Target, the small subunit of nitrite reductase (NADH), possibly one domain of it: MENNWIAIGHIDDIPLRGARCVKTPQGKIAVFRTAENEVFAIEDHCPHKGGPLSQGIVHGKAVTCPLHNWVISLESGKALGADEGAVATIDIRNEAGALSIRLTHQMMAAAE
Starting binder, a 118-residue nanobody (VHH): QVQLVESGGGLVQPGGSLRLSCAASGFIVSEYWFNWYRQVPGQGLEWVTSISKDGRLRYADSVKGRFTVSRDNPKSTVSLQMNSLKPEDTGVYYCMAINLLYDSVLHWGQGTQVTVSS

Predicted structure:
């Protein structure tokens, strides 16, 4: 059973070292593609004042928030260095380029 | 405004067939990934099949060989042919469309009921 997995598109739809968003009733999810073709999904708001991480600079497995330069790990969602805070991570699968994310029932409420 | 409307559901005996249709309006259908999901009351949404904007097909293991998804871009429709239906296929079937490049919103239809029962 592939419960709560949502097919969102293909990895080619995401720019290298960039992101695309998925909008849910509970907020935006940023889906990142690293230079090494790794994919990560996290909430699209910086722990510091909610800056749009999807618009940040991707480097390695991290993103630098455009508002106040907090560096967030794409793997853990945690702020790096001296900063404190985290954003939720969302499970993501890459199956031969086809991308799926795992949403909670709340995040898919429009389907009801 | 984007709309998806599913149709073609109904009651069918085990072993029977149904063809679902998803009629899309308000966007350029050829640029969207389309998905079919199903839901039994008390369970989460189960992914059934996807068709990419380039026509690539994917199926859940539980439906491979029995279900076929297709798209007709000029008619703005996506279809799901369901053969060899089983009671386990019973549920509300939803069509969903997404385009990460231009429209990051998950677009859902209202659903159509499929019941497989003797």
């Amino acid at each position: 059973m592939e419960n709560n997995w949502i097919a969102i598109g293909h990895i080619d739809d995401i720019p290298l070292r960039g992101a695309r968003c998925v909008k849910t009733p509970q907020g935006k999810i940023a889906v990142f593609r690293t230079a090494e073709n790794e994919v990560f999904a996290i909430e699209d708001h910086c722990p510091h004042k909610g800056g749009p991480l999807s618009q940040g600079i991707v480097h390695g497995k991290a993103v630098t928030c455009p508002l106040h330069n907090w560096v967030i790990s794409l793997e853990s969602g945690k702020a790096l260095g001296a900063d404190e805070g985290a954003v939720a991570t969302i499970d993501i699968r890459n199956e031969a380029g086809a991308l799926s994310i795992r949403l909670t029932h709340q995040m898919m409420a429009a389907a009801e | 405004q984007v709309q998806l409307v599913e149709s073609g559901g109904g009651l069918v005996q085990p072993g029977g067939s149904l063809r679902l249709s998803c009629a899309a309006s308000g966007f350029i259908v050829s640029e969207y990934w389309f998905n079919w999901y199903r839901q039994v009351p008390g369970q989460g949404l189960e992914w059934v099949t996807s068709i990419s904007k380039d026509g690539r097909l994917r199926y859940a293991d539980s439906v491979k060989g029995r279900f076929t998804v297709s798209r007709d871009n000029p008619k703005s429709t996506v279809s799901l042919q369901m053969n060899s239906l089983k009671p386990e296929d019973t549920g509300v079937y939803y069509c969903m469309a997404i385009n990460l490049l231009y429209d990051s919103v998950l677009h859902w239809g209202q659903g159509t009921q499929v019941t497989v029962s003797s």

Both chains were numbered sequentially as shown, so the nanobody positions do not follow an antibody numbering scheme. Nobody measured binding here: the structures and the effects described below all came out of a structure prediction model.

The site on the target was a mixed patch. Two strands, Trp5 to His10 and Arg20 to Lys23, supplied much of the surface, with greasy residues such as Ile6, Ile8 and Val22 beside charged or polar ones. Asp13, His105 and Met108 came from helices, and Glu95, Ala96 and Ala98 lay along one side. In the starting model, the binder's CDR3 (Ile98, Leu100, Leu101, Ser104, Val105, Leu106) lay over the strands. Trp33 in CDR1 covered the target's Gly9 and His10, Lys53 in CDR2 formed a salt bridge with Asp13, and Arg58 reached Glu95 and Ala98. The framework residues Tyr37, Leu45, Trp47 and Trp108 added contacts at the edge.

In each trial, one or two replacements were made in the parent, meaning the best design up to that point.

Trial 1 was Leu101Ile, in CDR3. In the parent, Leu101 rested against the target's Asp13. Per the model, binding after Leu101Ile, relative to the parent, moved upward. Ile101 kept the Asp13 contact and also lay against the target's Arg20. The likely reason is that the isoleucine, equal in size but branched closer to the backbone, covered the carbon portions of both residues. Ile101 was carried forward into the new parent.

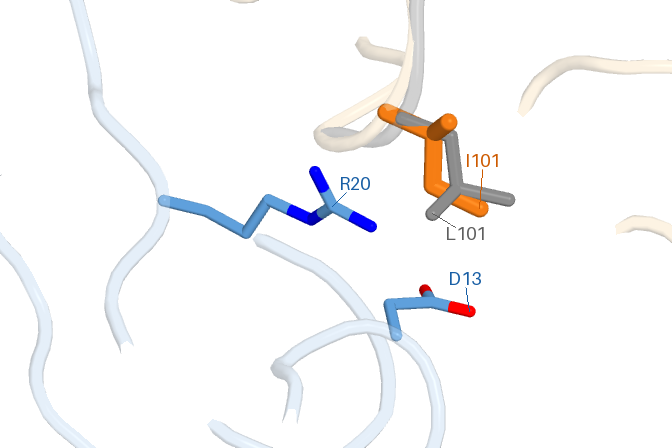
Leu101Ile beside the target's Asp13 and Arg20, with the old side chain in gray, the new one in orange and the target's residues in blue. Dashes in these pictures mark polar contacts in a single prediction; some don't hold up in repeat predictions, and the text doesn't count them.

Trial 2 was Val105Ile, near the end of CDR3, where Val105 sat against the target's Lys23. The predicted complex between the target and the Val105Ile variant bound as tightly as the parent. Ile105 made the same Lys23 contact, while the binder's Trp108 lost a contact with the target's Ala109. The extra carbon probably found little new surface to cover. The parent stayed as it was.

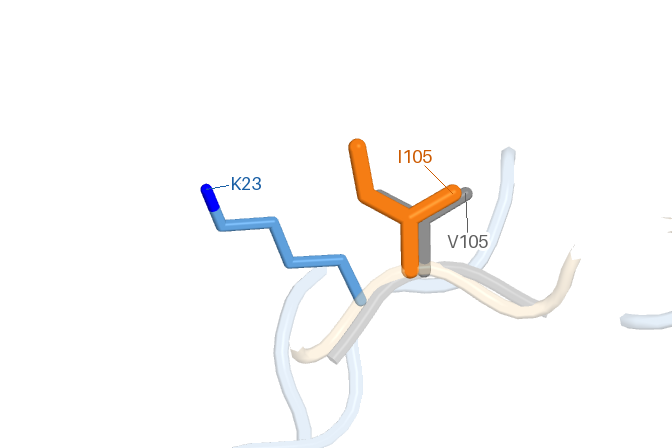
Val105Ile beside the target's Lys23.

Trial 3 was Ile98Leu, at the start of CDR3. Ile98 packed against the target's Ile8. Of the two, the parent and the Ile98Leu variant, the better predicted binder of the target was the parent, by a wide margin. Leu98 still packed against Ile8, and the binder's Asn35 even gained a hydrogen bond to the backbone of Ala7, but Leu45 lost its backbone hydrogen bond to Asn4. Since the two side chains are equally large and greasy, the difference in branching may have mattered, though the contacts do not prove it. Ile98 was retained.

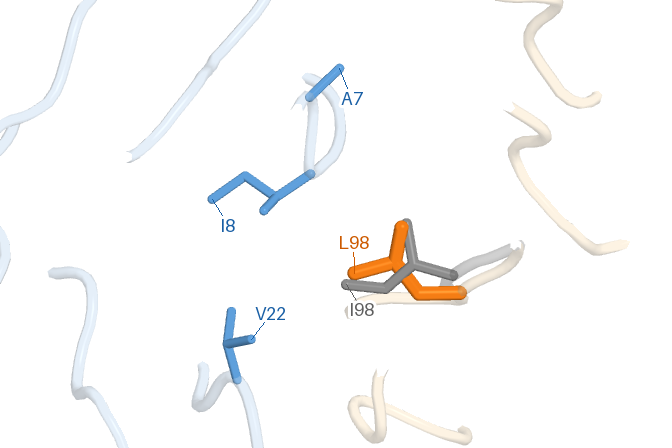
Ile98Leu beside the target's Ala7, Ile8 and Val22.

Trial 4 was Leu106Tyr, in CDR3. Leu106 lay in greasy surroundings, against the target's Ile6 and Val22. Carrying Leu106Tyr, the modelled complex with the target appeared far less stable than the parent. The model gave no reliable placement for Tyr106, so no new contacts can be described. A bulky aromatic ring with a polar hydroxyl was probably too large for the space leucine had filled. Leu106 was kept.

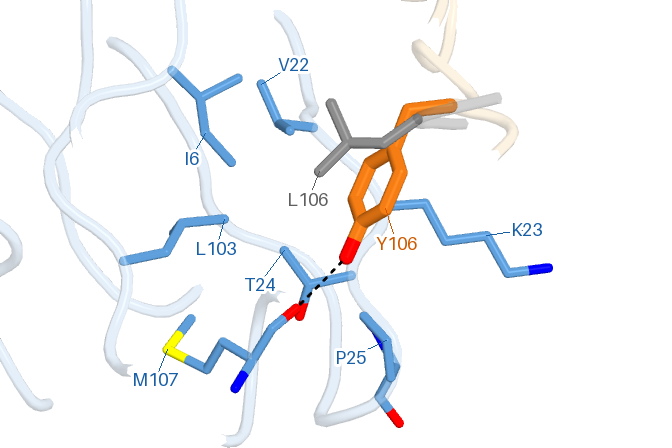
Leu106Tyr among the target's Ile6, Val22, Lys23, Thr24, Pro25, Leu103 and Met107.

Trial 5 was Trp33Leu, in CDR1. Trp33 covered the target's Gly9 and His10 with its large ring system. Under Trp33Leu, the interface with the target was predicted to become stronger. Leu33 packed instead against the target's Ala7 and Ile8, and a contact between the binder's Trp108 and Ala109 was lost. A smaller, purely aliphatic side chain probably suited this greasy stretch of strand better than the broad indole. Leu33 joined Ile101 in the parent.

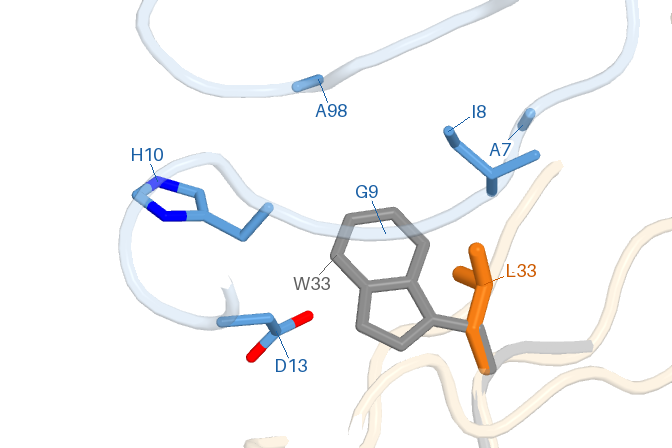
Trp33Leu beside the target's Ala7, Ile8, Gly9, His10, Asp13 and Ala98.

Trial 6 was Ile98Leu once more, now with Leu33 alongside. Ile98 still packed against the target's Ile8. The Ile98Leu variant was built from the parent. Toward the target, it was the weaker predicted binder. Leu98 held on to Ile8, and Asn35 again gained a hydrogen bond to the backbone of Ala7, but the binder's Leu106 lost its contact with Ile6. A small shift in how CDR3 packed is a plausible cause. The parent was unchanged.

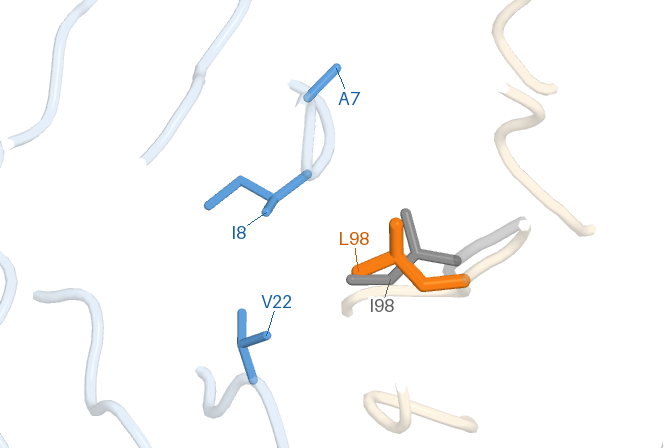
Ile98Leu, with Leu33 in the binder, beside the target's Ala7, Ile8 and Val22.

Trial 7 was Ser50Ala/Lys53Ser, both in CDR2. Ser50 made only marginal contact with the target's Ala7, whereas Lys53 formed a salt bridge with Asp13. Per the model, binding after Ser50Ala/Lys53Ser, relative to the parent, moved downward. Neither Ala50 nor Ser53 held a steady contact with the target, and Leu45 lost its backbone hydrogen bond to Asn4. Loss of the charge pair with Asp13 is the likelier cause, since serine is short and uncharged, but the two replacements were not separated. Both original residues stayed.

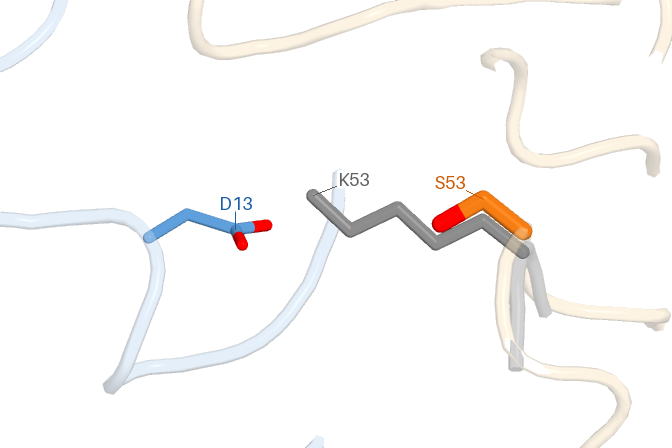
Lys53Ser beside the target's Asp13.

Trial 8 was Leu100Arg, in the middle of CDR3. Leu100 was packed among the target's Ile8, Asp13 and Arg20. The predicted complex between the target and the Leu100Arg variant bound much less tightly than the parent. Arg100 had no dependable position in the model. It probably brought a positive charge too near the target's own Arg20, and Asp13 evidently did not make up for that. Leu100 was kept.

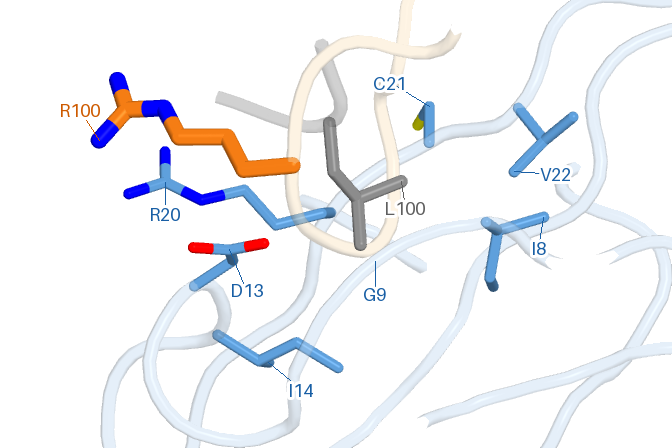
Leu100Arg, laid onto the earlier design's pose, beside the target's Ile8, Gly9, Asp13, Ile14, Arg20, Cys21 and Val22.

Trial 9 was Tyr102Arg/Ser104Gly, in CDR3. Tyr102 had no steady contact with the target, and Ser104 paired with Lys23 through a backbone-to-backbone hydrogen bond. Of the two, the parent and the Tyr102Arg/Ser104Gly variant, the better predicted binder of the target was the variant. Arg102 still made no steady contact, Gly104 preserved the backbone pairing with Lys23, and Leu106 lost its contact with Ile6. These contacts do not explain the gain, and credit cannot be divided between the two replacements. Both were carried forward, alongside Leu33 and Ile101.

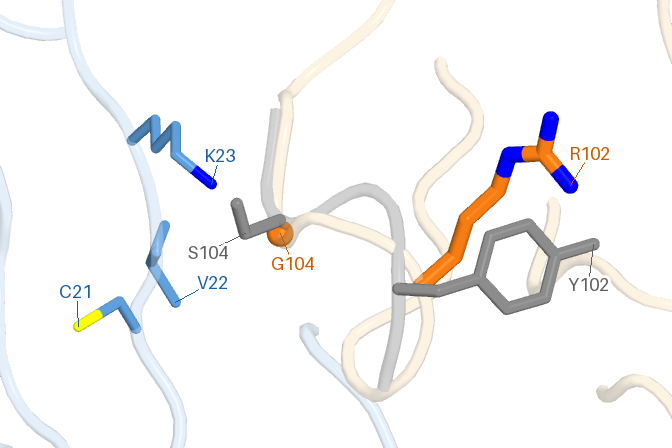
Tyr102Arg/Ser104Gly beside the target's Cys21, Val22 and Lys23.

Trial 10 was Arg56Thr, in CDR2. Arg56 only grazed the target's His10 and Ala96. Carrying Arg56Thr, the modelled complex with the target appeared as stable as the parent. Thr56 made no steady contact. Arg56 had probably contributed little, so losing its charge and length cost nothing noticeable. The parent kept Arg56.

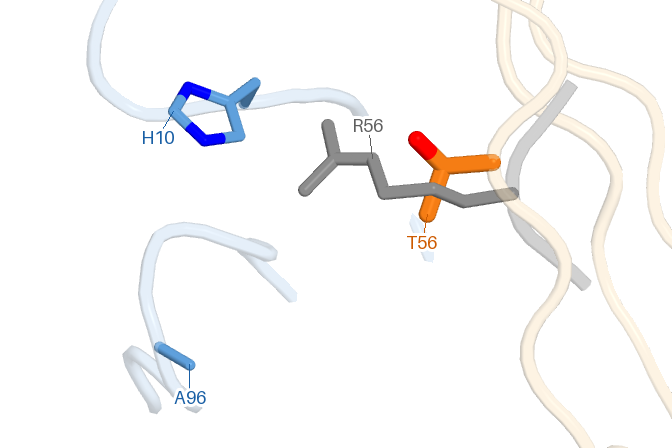
Arg56Thr beside the target's His10 and Ala96.

Trial 11 was Lys53His/Gly104Ile, one replacement in CDR2 and one in CDR3. Lys53 formed the salt bridge with the target's Asp13, and Gly104 held the backbone hydrogen bond with Lys23. Under Lys53His/Gly104Ile, the interface with the target was predicted to become much weaker. Neither new residue was placed with confidence. Histidine is a less dependable positive charge than lysine, and isoleucine adds bulk where there had been no side chain; either could be responsible, and the trial cannot say which. Both parent residues stayed.

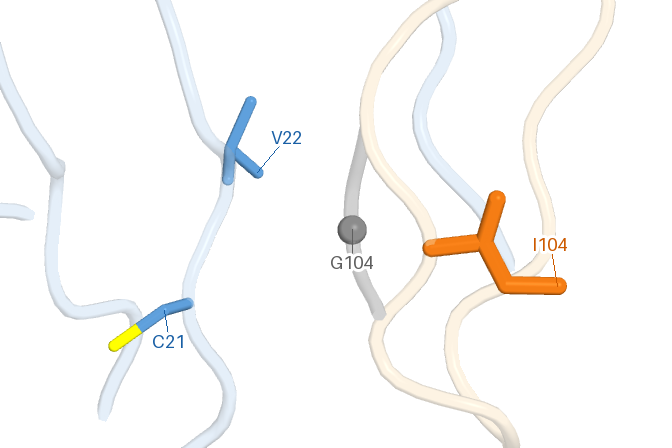
Gly104Ile, laid onto the earlier design's pose, beside the target's Cys21 and Val22.

Trial 12 was Val105Ile, tested again in the changed CDR3. Val105 was still against the target's Lys23. The Val105Ile variant was built from the parent. Toward the target, it was predicted to be neither stronger nor weaker. Ile105 made the same contact with Lys23, which suggests that either aliphatic side chain covers this residue well enough. Val105 remained.

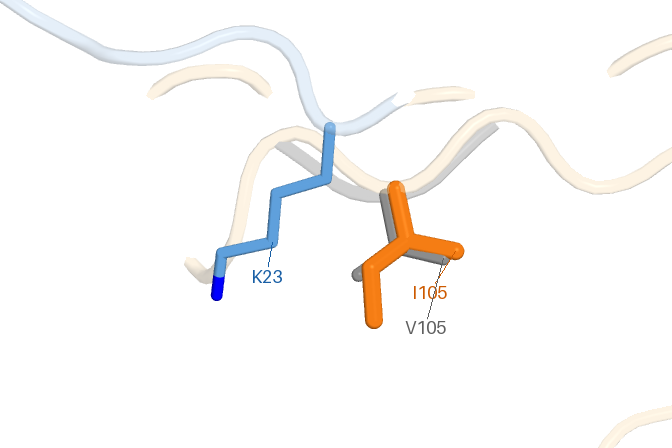
Val105Ile, with Gly104 in the binder, beside the target's Lys23.

Trial 13 was Leu33Val/Leu106Ser, spanning CDR1 and CDR3. Leu33 packed against the target's Ala7 and Ile8, and Leu106 against Val22. Per the model, binding after Leu33Val/Leu106Ser, relative to the parent, moved sharply downward. Val33 kept Ala7 but lost Ile8. Ser106 formed hydrogen bonds with the backbone of Lys23, yet gave up the packing on Val22. Elsewhere, Ile101 lost Arg20 and Arg58 lost Ala98. The new hydrogen bonds probably did not repay the lost greasy contact, though the share of each replacement is unknown. Both leucines stayed.

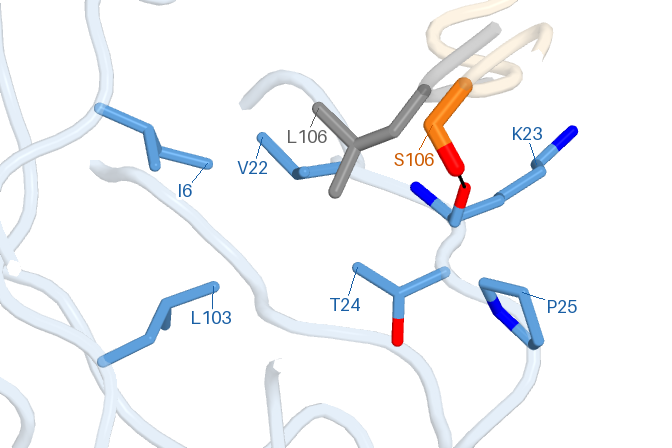
Leu106Ser among the target's Ile6, Val22, Lys23, Thr24, Pro25 and Leu103.

Trial 14 was Ser52Ala, in CDR2, at a position with no steady contact with the target. The predicted complex between the target and the Ser52Ala variant bound as tightly as the parent. Ala52 made no steady contact either, so removing one small hydroxyl away from the interface would be expected to matter little. Ser52 was left in place.

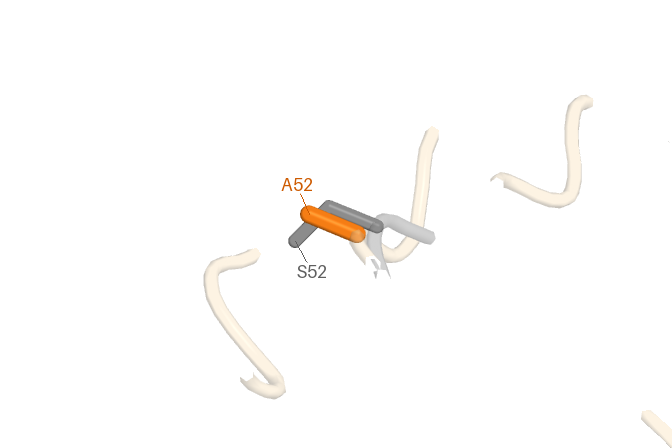
Ser52Ala, with no target residue close enough to be drawn.

Trial 15 was Leu100Gln, in CDR3. In this parent, Leu100 packed against the target's Asp13 and Arg20. Of the two, the parent and the Leu100Gln variant, the better predicted binder of the target was the parent, by a wide margin. Gln100 touched Ile8, Arg20 and Val22 but lost Asp13, while Ile98 gained a contact with Val22. The number of neighbors was therefore not the problem; placing a polar amide against greasy Ile8 and Val22 probably was. Leu100 was kept.

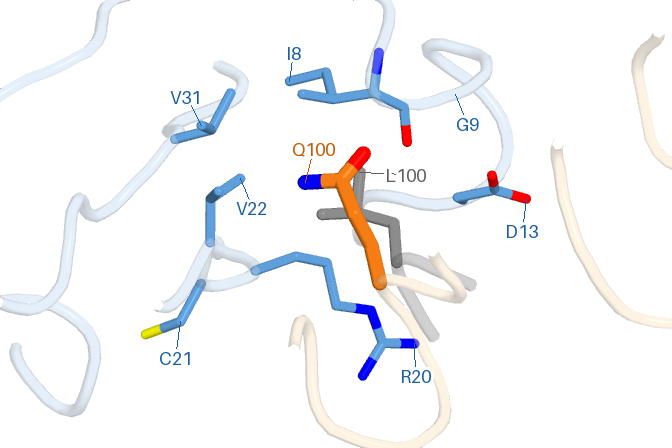
Leu100Gln beside the target's Ile8, Gly9, Asp13, Arg20, Cys21, Val22 and Val31.

Trial 16 was Arg56Gly/Ile98Leu, in CDR2 and CDR3. Arg56 brushed the target's His10 and Ala96, and Ile98 packed against Ile8. Carrying Arg56Gly/Ile98Leu, the modelled complex with the target appeared less stable than the parent. Gly56 had no steady contact, while Leu98 stayed on Ile8. Earlier trials point to Ile98Leu as the more probable cause, although this pair was not split. The parent was unchanged.

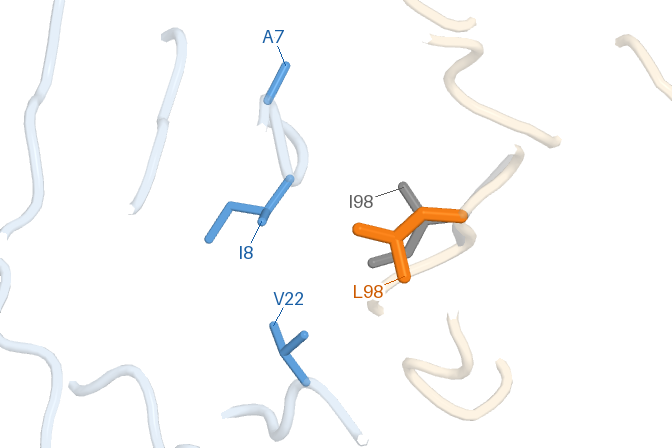
Ile98Leu, from the Arg56Gly/Ile98Leu variant, beside the target's Ala7, Ile8 and Val22.

Trial 17 was Ile28Thr/Leu106Lys, in CDR1 and CDR3. Ile28 had no steady contact with the target, and Leu106 packed against Val22. Under Ile28Thr/Leu106Lys, the interface with the target was predicted to become much weaker. The model settled on no position for either new residue. A charged lysine beside greasy Val22 and near the target's own Lys23 is the likelier fault, but Ile28Thr was not tested alone. Both original residues stayed.

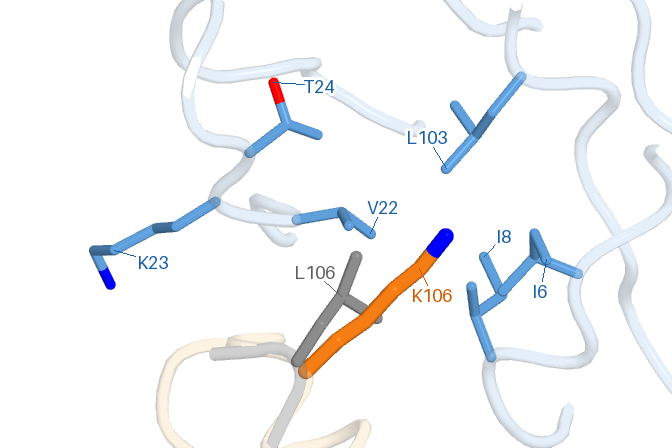
Leu106Lys, laid onto the earlier design's pose, among the target's Ile6, Ile8, Val22, Lys23, Thr24 and Leu103.

Trial 18 was Ile98Arg, in CDR3, where Ile98 packed against the target's Ile8. The Ile98Arg variant was built from the parent. Toward the target, it was predicted to be by far the weaker binder. Arg98 had no trustworthy placement. A long, charged side chain was probably unsuited to a spot lined by Ile6, Ile8 and Val22. Ile98 was retained.

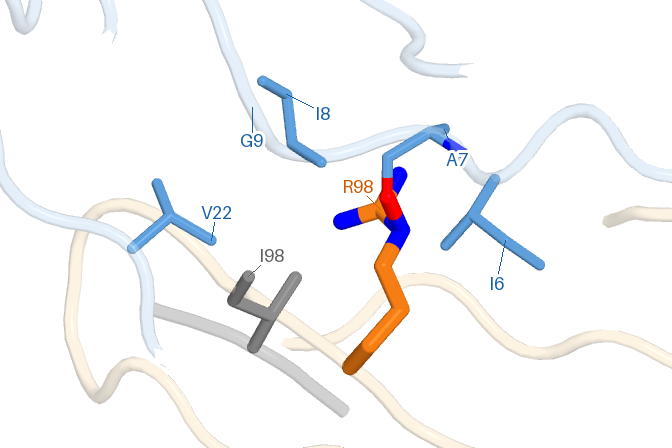
Ile98Arg beside the target's Ile6, Ala7, Ile8, Gly9 and Val22.

Trial 19 was Asn35Thr/Ile98Arg, in CDR1 and CDR3. Asn35 was only marginally in contact with the target's Ala7, and Ile98 packed against Ile8. Per the model, binding after Asn35Thr/Ile98Arg, relative to the parent, moved sharply downward. Neither Thr35 nor Arg98 was placed reliably. The buried charge at position 98 again offers a sufficient explanation, and the effect of Asn35Thr remains unknown. The parent was unchanged.

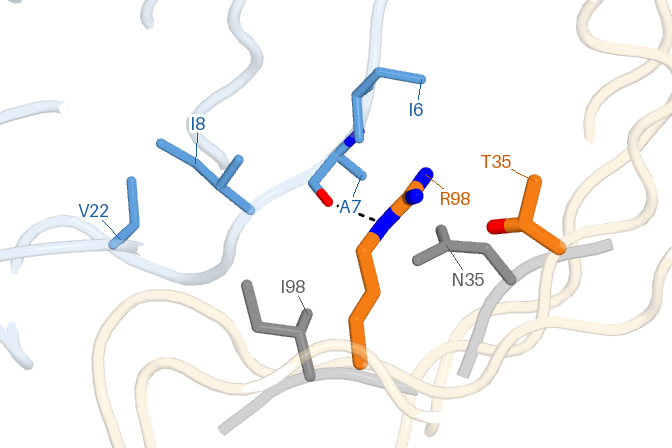
Asn35Thr/Ile98Arg beside the target's Ile6, Ala7, Ile8 and Val22.

The best design overall was the variant from trial 9, which differed from the start by Trp33Leu, Leu101Ile and Tyr102Arg/Ser104Gly. It was predicted to bind far better than the starting design, with a confidently modelled interface.

Final binder: QVQLVESGGGLVQPGGSLRLSCAASGFIVSEYLFNWYRQVPGQGLEWVTSISKDGRLRYADSVKGRFTVSRDNPKSTVSLQMNSLKPEDTGVYYCMAINLIRDGVLHWGQGTQVTVSS

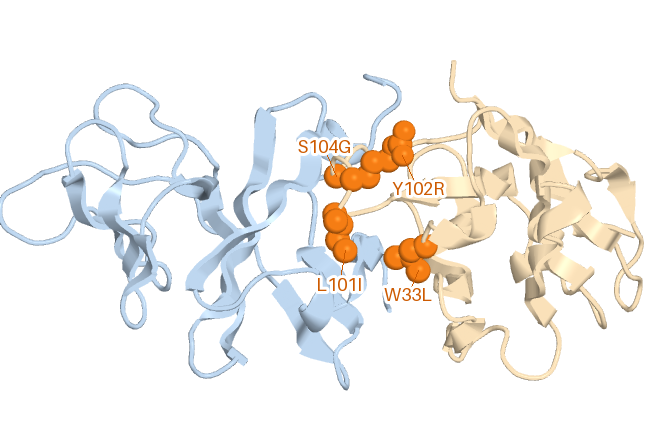
The whole final complex, with the target in pale blue, the binder in pale orange and the side chains that differ from the start as orange spheres.

Taken together, the predictions favored a binder that sets a greasy, closely fitted CDR3 against the target's two strands. Position 98 favored isoleucine against Ile8: leucine was worse each time it appeared, and arginine much worse. Position 100 favored leucine over arginine or glutamine, even though Asp13 and Arg20 were close by. Position 106 favored leucine near Val22; tyrosine alone was much worse, and serine and lysine fared badly in paired replacements. At 101, isoleucine was preferred to leucine, lying against Asp13 and Arg20. At 33, leucine against Ala7 and Ile8 was preferred to tryptophan.

Around that core, Lys53 paired with Asp13, and both variants that lost this lysine were predicted to be weaker, though each carried a second replacement. A positive charge there is a sensible default rather than a proven need. Arg58 formed a salt bridge with Glu95 in the final model but was never varied. Glycine at 104 kept the backbone pairing with Lys23 and came with a gain shared with Arg102, while isoleucine there was part of a failed pair, so bulk at 104 is best treated with caution. Position 105 accepted valine or isoleucine, and positions 52 and 56 tolerated the single changes tried, which leaves them freer for other purposes.

What the predictions advised against was placing charged or polar side chains at 98, 100 or 106, or an oversized ring at 106. They also showed that keeping a contact is not enough: Leu98 still touched Ile8 and was predicted to be worse every time.